The target was a glyoxalase from Mycolicibacterium.

Target sequence: MSVRIEQIRLVTYRWEAMQRWWSALLNVDFTPVGARTAIAEGPSLCVVLEHSPITMNASSEVAGIATITVSASSVVTASATVDRLSAVGSAPLRATDDLSGIRVWFRDPDGCDVAIRLPFYPAVSNPLNTEVDPLHILDLLRTATPPEDGSNTFERRPPWQPRIRPQR

Starting minibinder sequence: GPLSAAERAALRERIRGILRFILEHGREGFESPEEFRNASISARFNMTLYEEARAAAGDTTLSDAVREVRELYRRFLEFIR

A model of the two together, with the target as the first chain:
């Protein structure tokens, strides 16, 4: 048995934007629970937002949480989550690879860096992160979700063709 | 819904191609370290997607094709370690 985070409470000036952004991440709608409080209860994480007109943006110059990482349970879940974030205007800032998986980094409307982690099979330990091209990760994620017209993207995309060094 | 058997087989063949290419060319066969990293990420991503698709379909078959792609993947992980 271990301890896990069940709930976080975020204080924000950007009430509507933060609700939209975190709802997209969690795939759960916020419901009011007070005059300045709303809650999104996900299966693994509950987020409580408190509205305060006097709060400041996240900053590396102020002590606090620097980053949050959430794990996607599958490639398909990661793809759907990225799509929902895109629909609220949030695109990946960067991506990192630690061989055990990929983190795709976003920034919430308050300026907090939030990563979606996709674990790779099987897990491999590596203590160092390497920057990777987020556009390449987006392209891969698109192959995991069939188009809404029902076509199979695996069969319609050309084979992956790496750029190789000419032989000398 | 879960990928069909045909769709899983197509994905497996894509993975096999990626892995054979990486193991044949090594790091020095790519135009840049970035190209090698992208190929390696593609291999790990597609293998993860494949194993997820097998699990979602309840597919426990151990055909020669499944054994081969898993062995290629094991060799690839040792190669990039």
């Amino acid at each position: 048995m271990s301890v896990r985070i069940e709930q976080i409470r975020l204080v924000t000036y950007r009430w509507e934007a933060m609700q939209r952004w975190w709802s997209a991440l969690l795939n759960v709608d916020f419901t009011p629970v007070g005059a300045r409080t709303a809650i999104a209860e996900g299966p693994s994480l509950c987020v409580v937002l408190e509205h305060s007109p006097i709060t400041m943006n996240a900053s590396s110059e102020v002590a606090g949480i620097a980053t949050i990482t959430v794990s996607a349970s599958s490639v398909v879940t990661a793809s759907a989550t990225v799509d929902r974030l895109s629909a609220v205007g949030s695109a990946p800032l960067r991506a990192t690879d630690d061989l055990s998986g990929i983190r795709v980094w976003f920034r919430d409307p308050d300026g907090c860096d939030v990563a979606i982690r996709l674990p790779f099979y099987p897990a491999v330990s590596n203590p160092l992160n390497t920057e990777v091209d987020p556009l390449h990760i987006l392209d891969l994620l698109r192959t995991a979700t069939p188009p809404e017209d029902g076509s199979n993207t695996f069969e319609r995309r050309p084979p992956w063709q790496p750029r190789i060094r000419p032989q000398r | 819904g879960p990928l069909s058997a045909a769709e899983r087989a197509a994905l497996r063949e894509r993975i096999r191609g990626i892995l054979r290419f990486i193991l044949e060319h090594g790091r020095e066969g790519f135009e840049s370290p970035e190209e090698f990293r992208n190929a390696s990420i593609s291999a790990r991503f597609n293998m993860t997607l494949y194993e997820e698709a097998r699990a979602a379909a309840g597919d426990t078959t151990l055909s020669d094709a499944v054994r081969e792609v898993r062995e290629l993947y094991r060799r690839f992980l040792e190669f990039i370690r």

Every structure described here, and every gain, loss or lack of change in binding, was computed rather than measured.

## Round 1

The binder mutations R37M/N38T/S42D/E52D were predicted to destabilize the complex. Originally, binder N38 lay against target H136, and binder E52 hydrogen-bonded to the backbone of target V75. The variant could not be placed reliably, so the cause remained unclear, and the starting design stayed as the baseline.

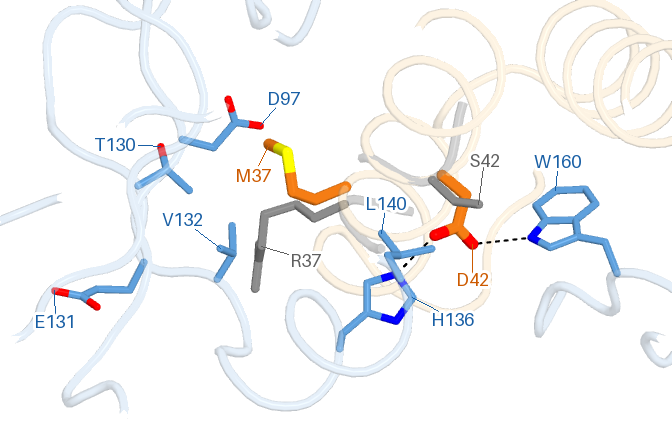
S42D and R37M near target T130, E131, H136 and L140, with old side chains gray, new ones orange and target residues blue. Only one of the repeated predictions is pictured each time, with dashes for its possible hydrogen bonds; some don't hold up in repeat predictions, and the text doesn't count them.

## Round 2

With S42D/N46Y/E52N, predicted binding was improved. Two binder positions that had hardly reached the target now engaged it: D42 hydrogen-bonded to target H136, and the ring of Y46 covered target L140 and F154. These gains plausibly outweighed the contacts lost at binder position 52. All three mutations entered the baseline.

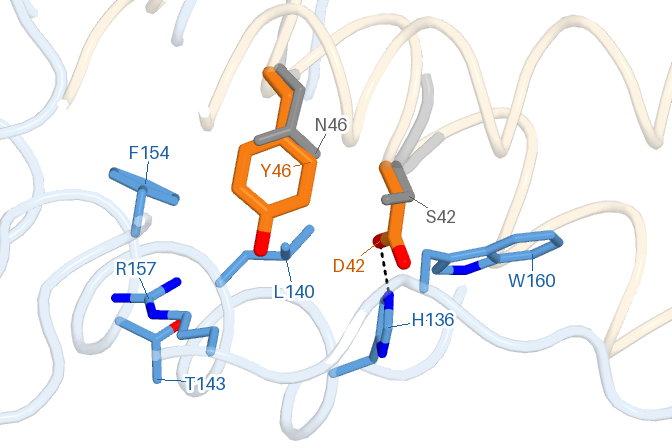
S42D and N46Y with target H136, L140 and F154.

## Round 3

G1P/F21Y/N38E was expected to hurt. Binder position 1 made no lasting contact, and Y21 met target W160 and P162 as phenylalanine had. Binder E38 still touched target H136 but brought a negative charge near target D133, making repulsion a likely cost. The baseline was kept.

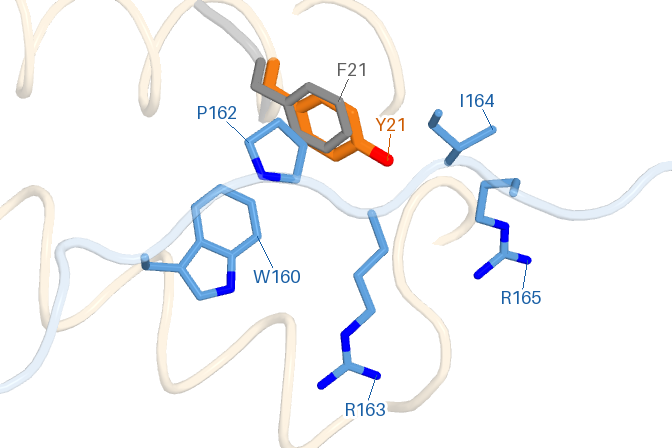
F21Y beside target W160 and P162.

## Round 4

E7K/R14Q/N38Q reduced predicted binding and was discarded. Binder E7 had hydrogen-bonded to target T153 and the backbone of target F154 and E155, whereas lysine merely touched target N152. Binder Q14 lost arginine's bond to the backbone of target P158, while Q38 stayed against target H136. The missing hydrogen bonds may explain the decline.

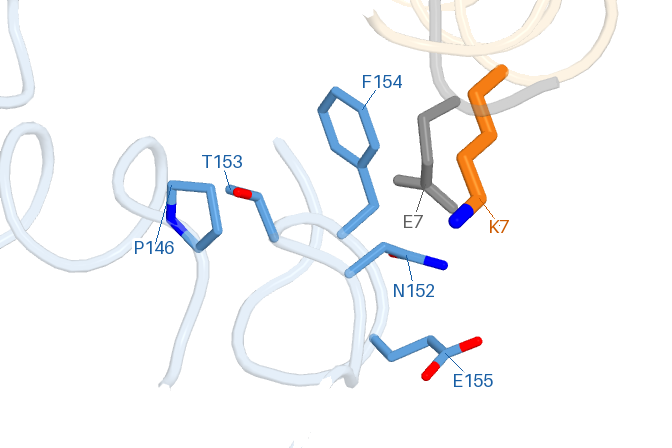
E7K near target N152, T153, F154 and E155.

## Round 5

R14T/R37H/N38R/L49Y was predicted to stabilize the complex and became the baseline. On the binder's second helix, H37 gained a hydrogen bond to target D97, and R38 gained one to target H136. The larger Y49 reached target V75 and bonded to the backbone of target T143. Together these apparently outweighed the contacts given up by binder T14.

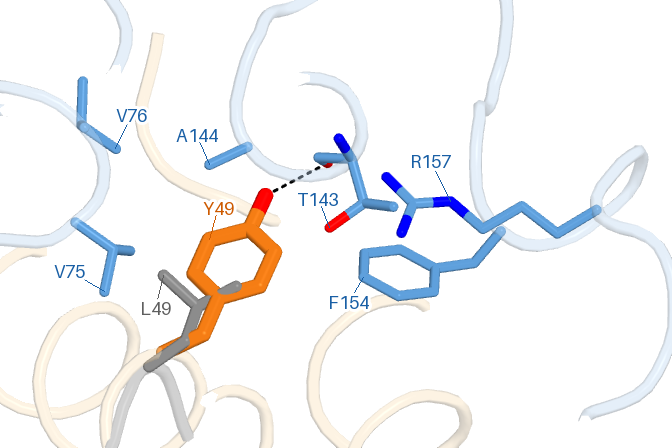
L49Y among target V75, T143, A144 and F154.

## Round 6

Predicted binding improved with F36M/N52E/D64A, and all three mutations were carried forward. Binder N52 had by now settled against target S74 and bonded to the backbone of target V75. The longer glutamate kept both interactions and also nestled against that valine. Binder positions 36 and 64 had no stable target contact, although indirect contributions could not be excluded.

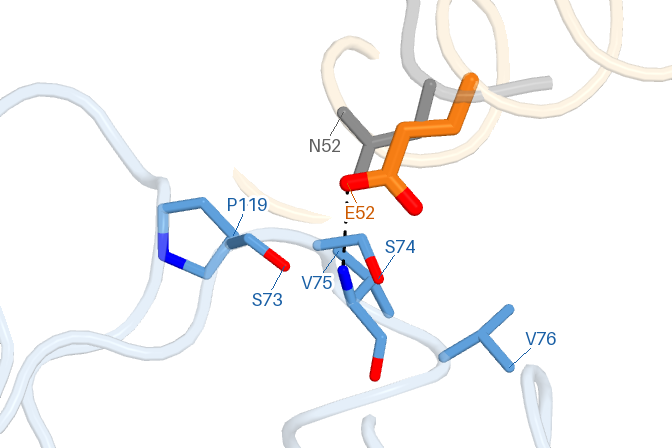
N52E beside target S74 and V75.

## Round 7

G1Y/D42R/F45I sharply reduced predicted binding and was rejected. Binder R42 lost aspartate's hydrogen bonds to target H136 and W160. Binder F45 had spanned target V75, F120, L140 and L141, but isoleucine reached only target L118 and L140, probably underfilling this hydrophobic patch. Binder position 1 remained peripheral.

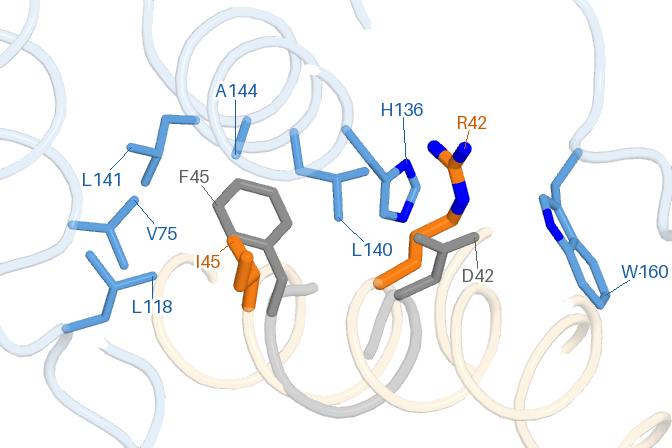
F45I and D42R with target L118, H136, L140 and W160.

## Round 8

Y49W/E52L/Y73E was predicted to destabilize the complex, so the baseline stood. Binder W49 touched more of the target, including its T153 and F154. However, binder L52 lost the hydrogen bond to target V75, E73 left target Y121, and Y46 lost its hydrophobic contacts. Extra bulk at one site apparently could not repay these losses.

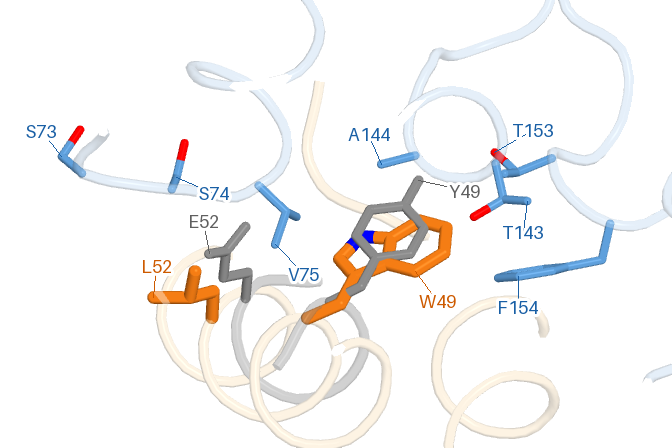
Y49W and E52L near target S74, V75, A144 and F154.

## Round 9

F21V/R27Y/D42F was expected to hurt considerably and was dropped. Binder F42 rested on target L140, P159 and W160, but its ring could not replace aspartate's hydrogen bonds, a likely penalty. The smaller binder V21 also lost target P162, while position 27 had little contact to lose.

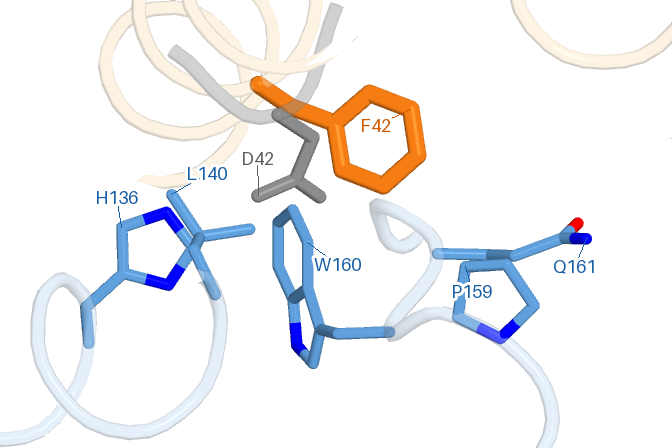
D42F among target H136, L140, P159 and W160.

## Round 10

Predicted binding fell steeply with L11K/I18E/E52A/Y73T, leaving the baseline in place. Binder K11 traded contact with target F154 for a salt bridge to target D139, and E18 set a charge against target W160. The shorter binder A52 and T73 lost their contacts, and the binder shifted. Poorer coverage of nonpolar surface probably contributed.

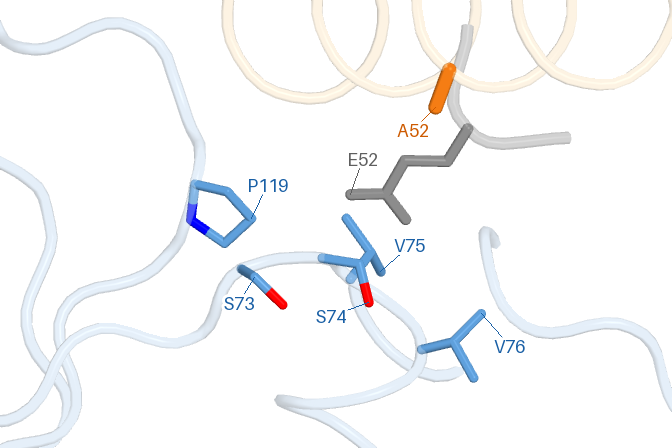
E52A beside target S74 and V75.

## Round 11

F21Y/D42N/Y49L was predicted to destabilize the complex greatly and was not kept. Binder Y21 lost target I164, and the neutral N42 hydrogen-bonded to target H136 but no longer to target W160. Binder L49 still met target V75 and A144. These modest changes did not fully explain so large an effect.

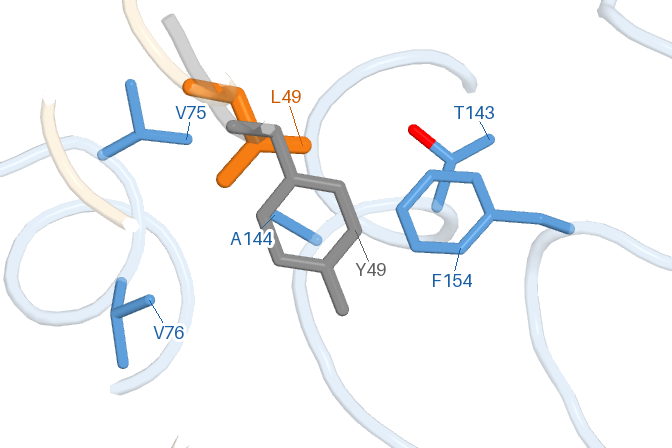
Y49L near target V75 and A144.

## Round 12

E7S/A10Y/F30D left predicted binding essentially unchanged, and the baseline was retained. Binder S7 preserved a hydrogen bond to target N152, and Y10 added one to the backbone of target P158. Binder D30 made no lasting contact, and its loop lost backbone bonds to target R165, so gains and losses may have cancelled.

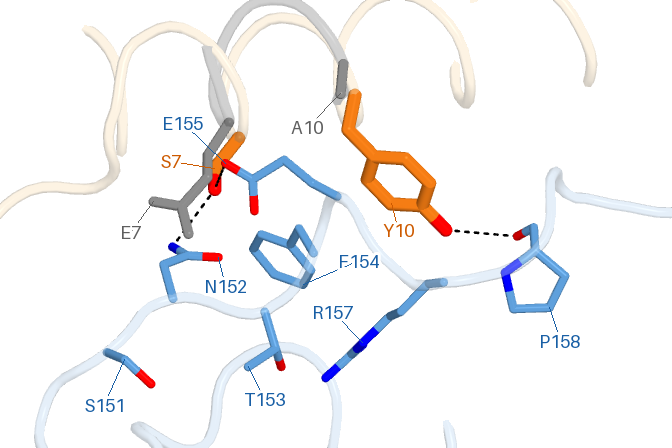
E7S and A10Y with target N152, F154, R157 and P158.

## Round 13

T14R/H37R/R44I/I80V was expected to hurt substantially and was set aside. Binder R44 had formed a salt bridge with target D97 and a hydrogen bond to the backbone of target Y121, neither possible for an isoleucine side chain. Binder R37 paired with target D97 instead, apparently without compensating. Binder R14 also approached the like-charged target R157, and V80 lost a backbone bond to target S125.

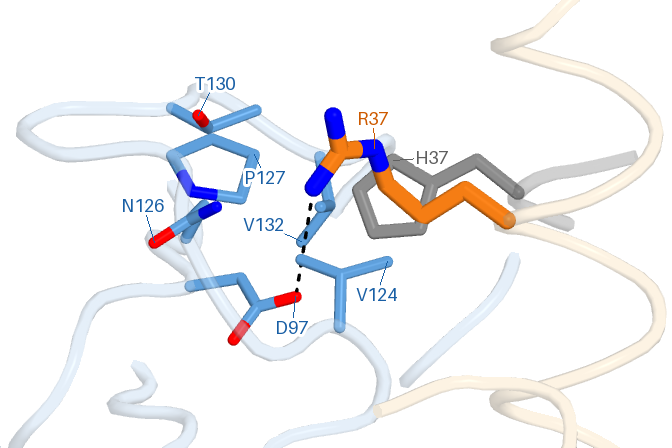
H37R near target D97, N126, P127 and T130.

## Round 14

With R38E/R44N/F45I, predicted binding was greatly reduced, and the baseline held. The mutations removed the arginines bonded to target H136 and D97, along with the ring in the hydrophobic patch. No dependable binding arrangement emerged, so the new contacts could not be assessed.

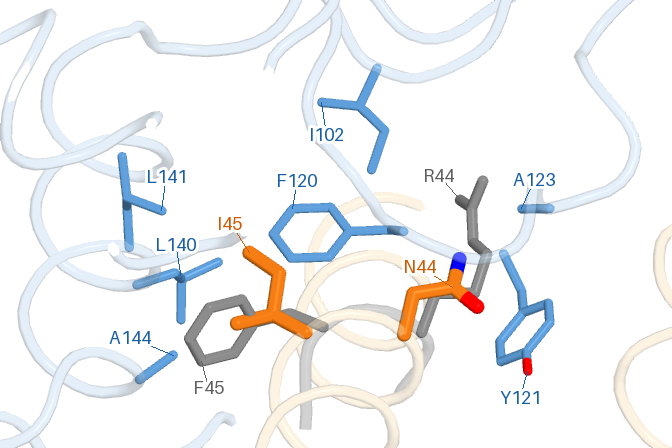
F45I and R44N with target F120, Y121, L140 and L141.

## Round 15

A10Q/R27L/R44I/R81K was predicted to destabilize the complex strongly and was rejected. Binder I44 again touched target F120 in place of arginine's polar bonds. Binder Q10 lost target F154, while positions 27 and 81 had been marginal. The recurrence suggested that binder R44 mattered, although it was not mutated alone.

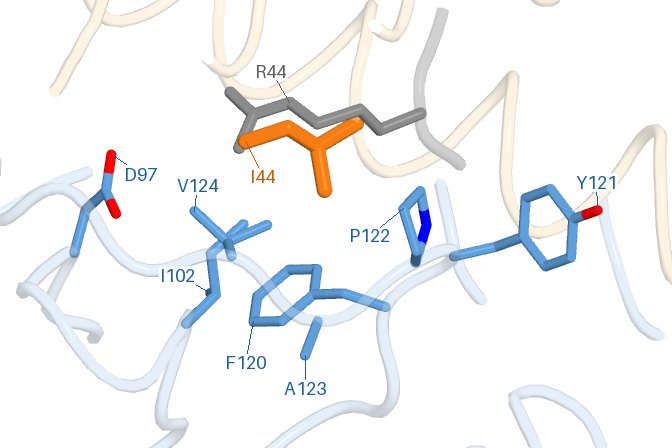
R44I near target D97, F120 and Y121.

## Round 16

E31Y/E35W/Y46M markedly reduced predicted binding and was discarded. Both binder glutamates had lain against the positively charged target R163, and binder Y46 had covered target L140 and F154. Losing complementary charge and a broad ring may have mattered, but the variant's placement was too uncertain to tell.

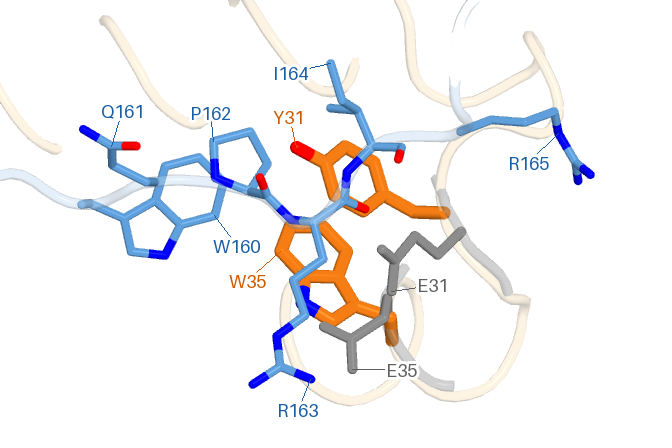
E31Y and E35W near target P162, R163 and I164, with the variant superimposed on the baseline's pose.

## Round 17

H37Y/F45Y/Y49L/A53D was expected to hurt badly, so the baseline remained. Binder Y37 still bonded to target D97, and Y45 kept its hydrophobic neighbors while adding hydrogen bonds. Binder L49 only grazed the target, and D53 stayed clear. The contacts gave no clear explanation, though burying a hydroxyl at position 45 and loosening position 49 were possible costs.

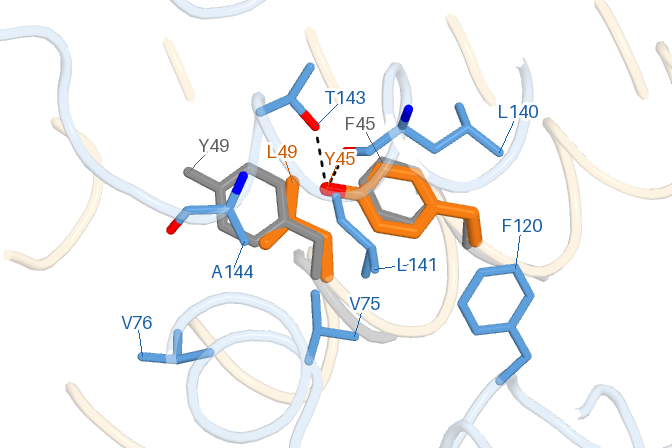
F45Y and Y49L among target V75, F120, L140, T143 and A144.

## Round 18

R38K/R44L/E52D lowered predicted binding severely and was not adopted. Binder L44 lost the salt bridge to target D97, and the binder shifted. Despite keeping their charges, binder K38 and D52 scarcely reached their former partners, suggesting that side-chain length and shape mattered too.

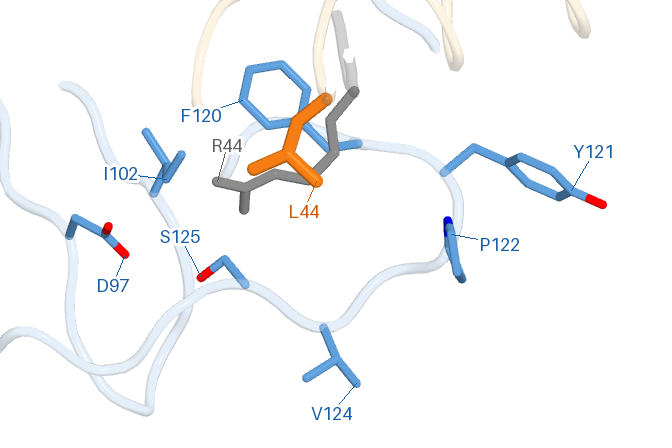
R44L near target D97, F120 and Y121.

## What the predictions favored

The best design was the baseline from round 6, which had a confidently modelled interface and far better predicted binding than the start.

Final sequence: GPLSAAERAALRETIRGILRFILEHGREGFESPEEMHRASIDARFYMTYYEEARAAAGDTTLSAAVREVRELYRRFLEFIR

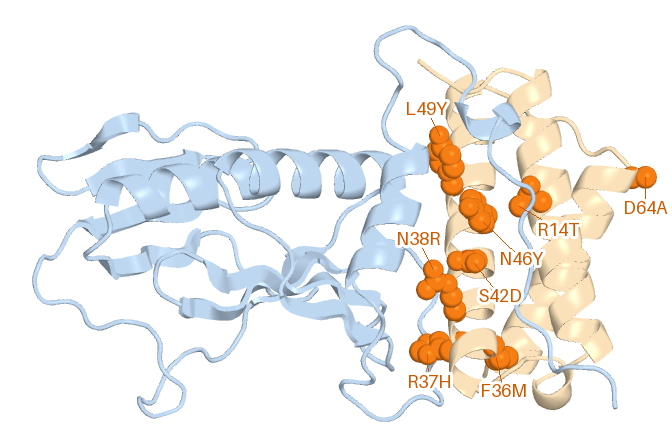
The final complex, with the target pale blue, the binder pale orange and side chains that differ from the start as orange spheres.

The binder's second helix carried most of the modelled interface. Because mutations came in groups, individual preferences remained inferences. The predictions favored aromatic binder residues F45, Y46 and Y49 over the nonpolar surface formed by target V75, F120, L140, L141, A144 and F154. Around these they favored well-fitted polar side chains: binder H37 and R44 at target D97, binder R38 and D42 at target H136, and binder E52 at the backbone of target V75. On the flanks, binder L11, I18, F21 and Y73 supplied hydrophobic contact, while the backbone of binder residues 28 to 31 bonded to target R163 and R165.

The predictions disfavored sets of mutations that replaced binder D42, R44 or F45, even with close relatives, put an acid at position 38 near target D133, or introduced charges on the hydrophobic flanks. Added bulk or extra hydrogen bonds did not make up for disturbing this core.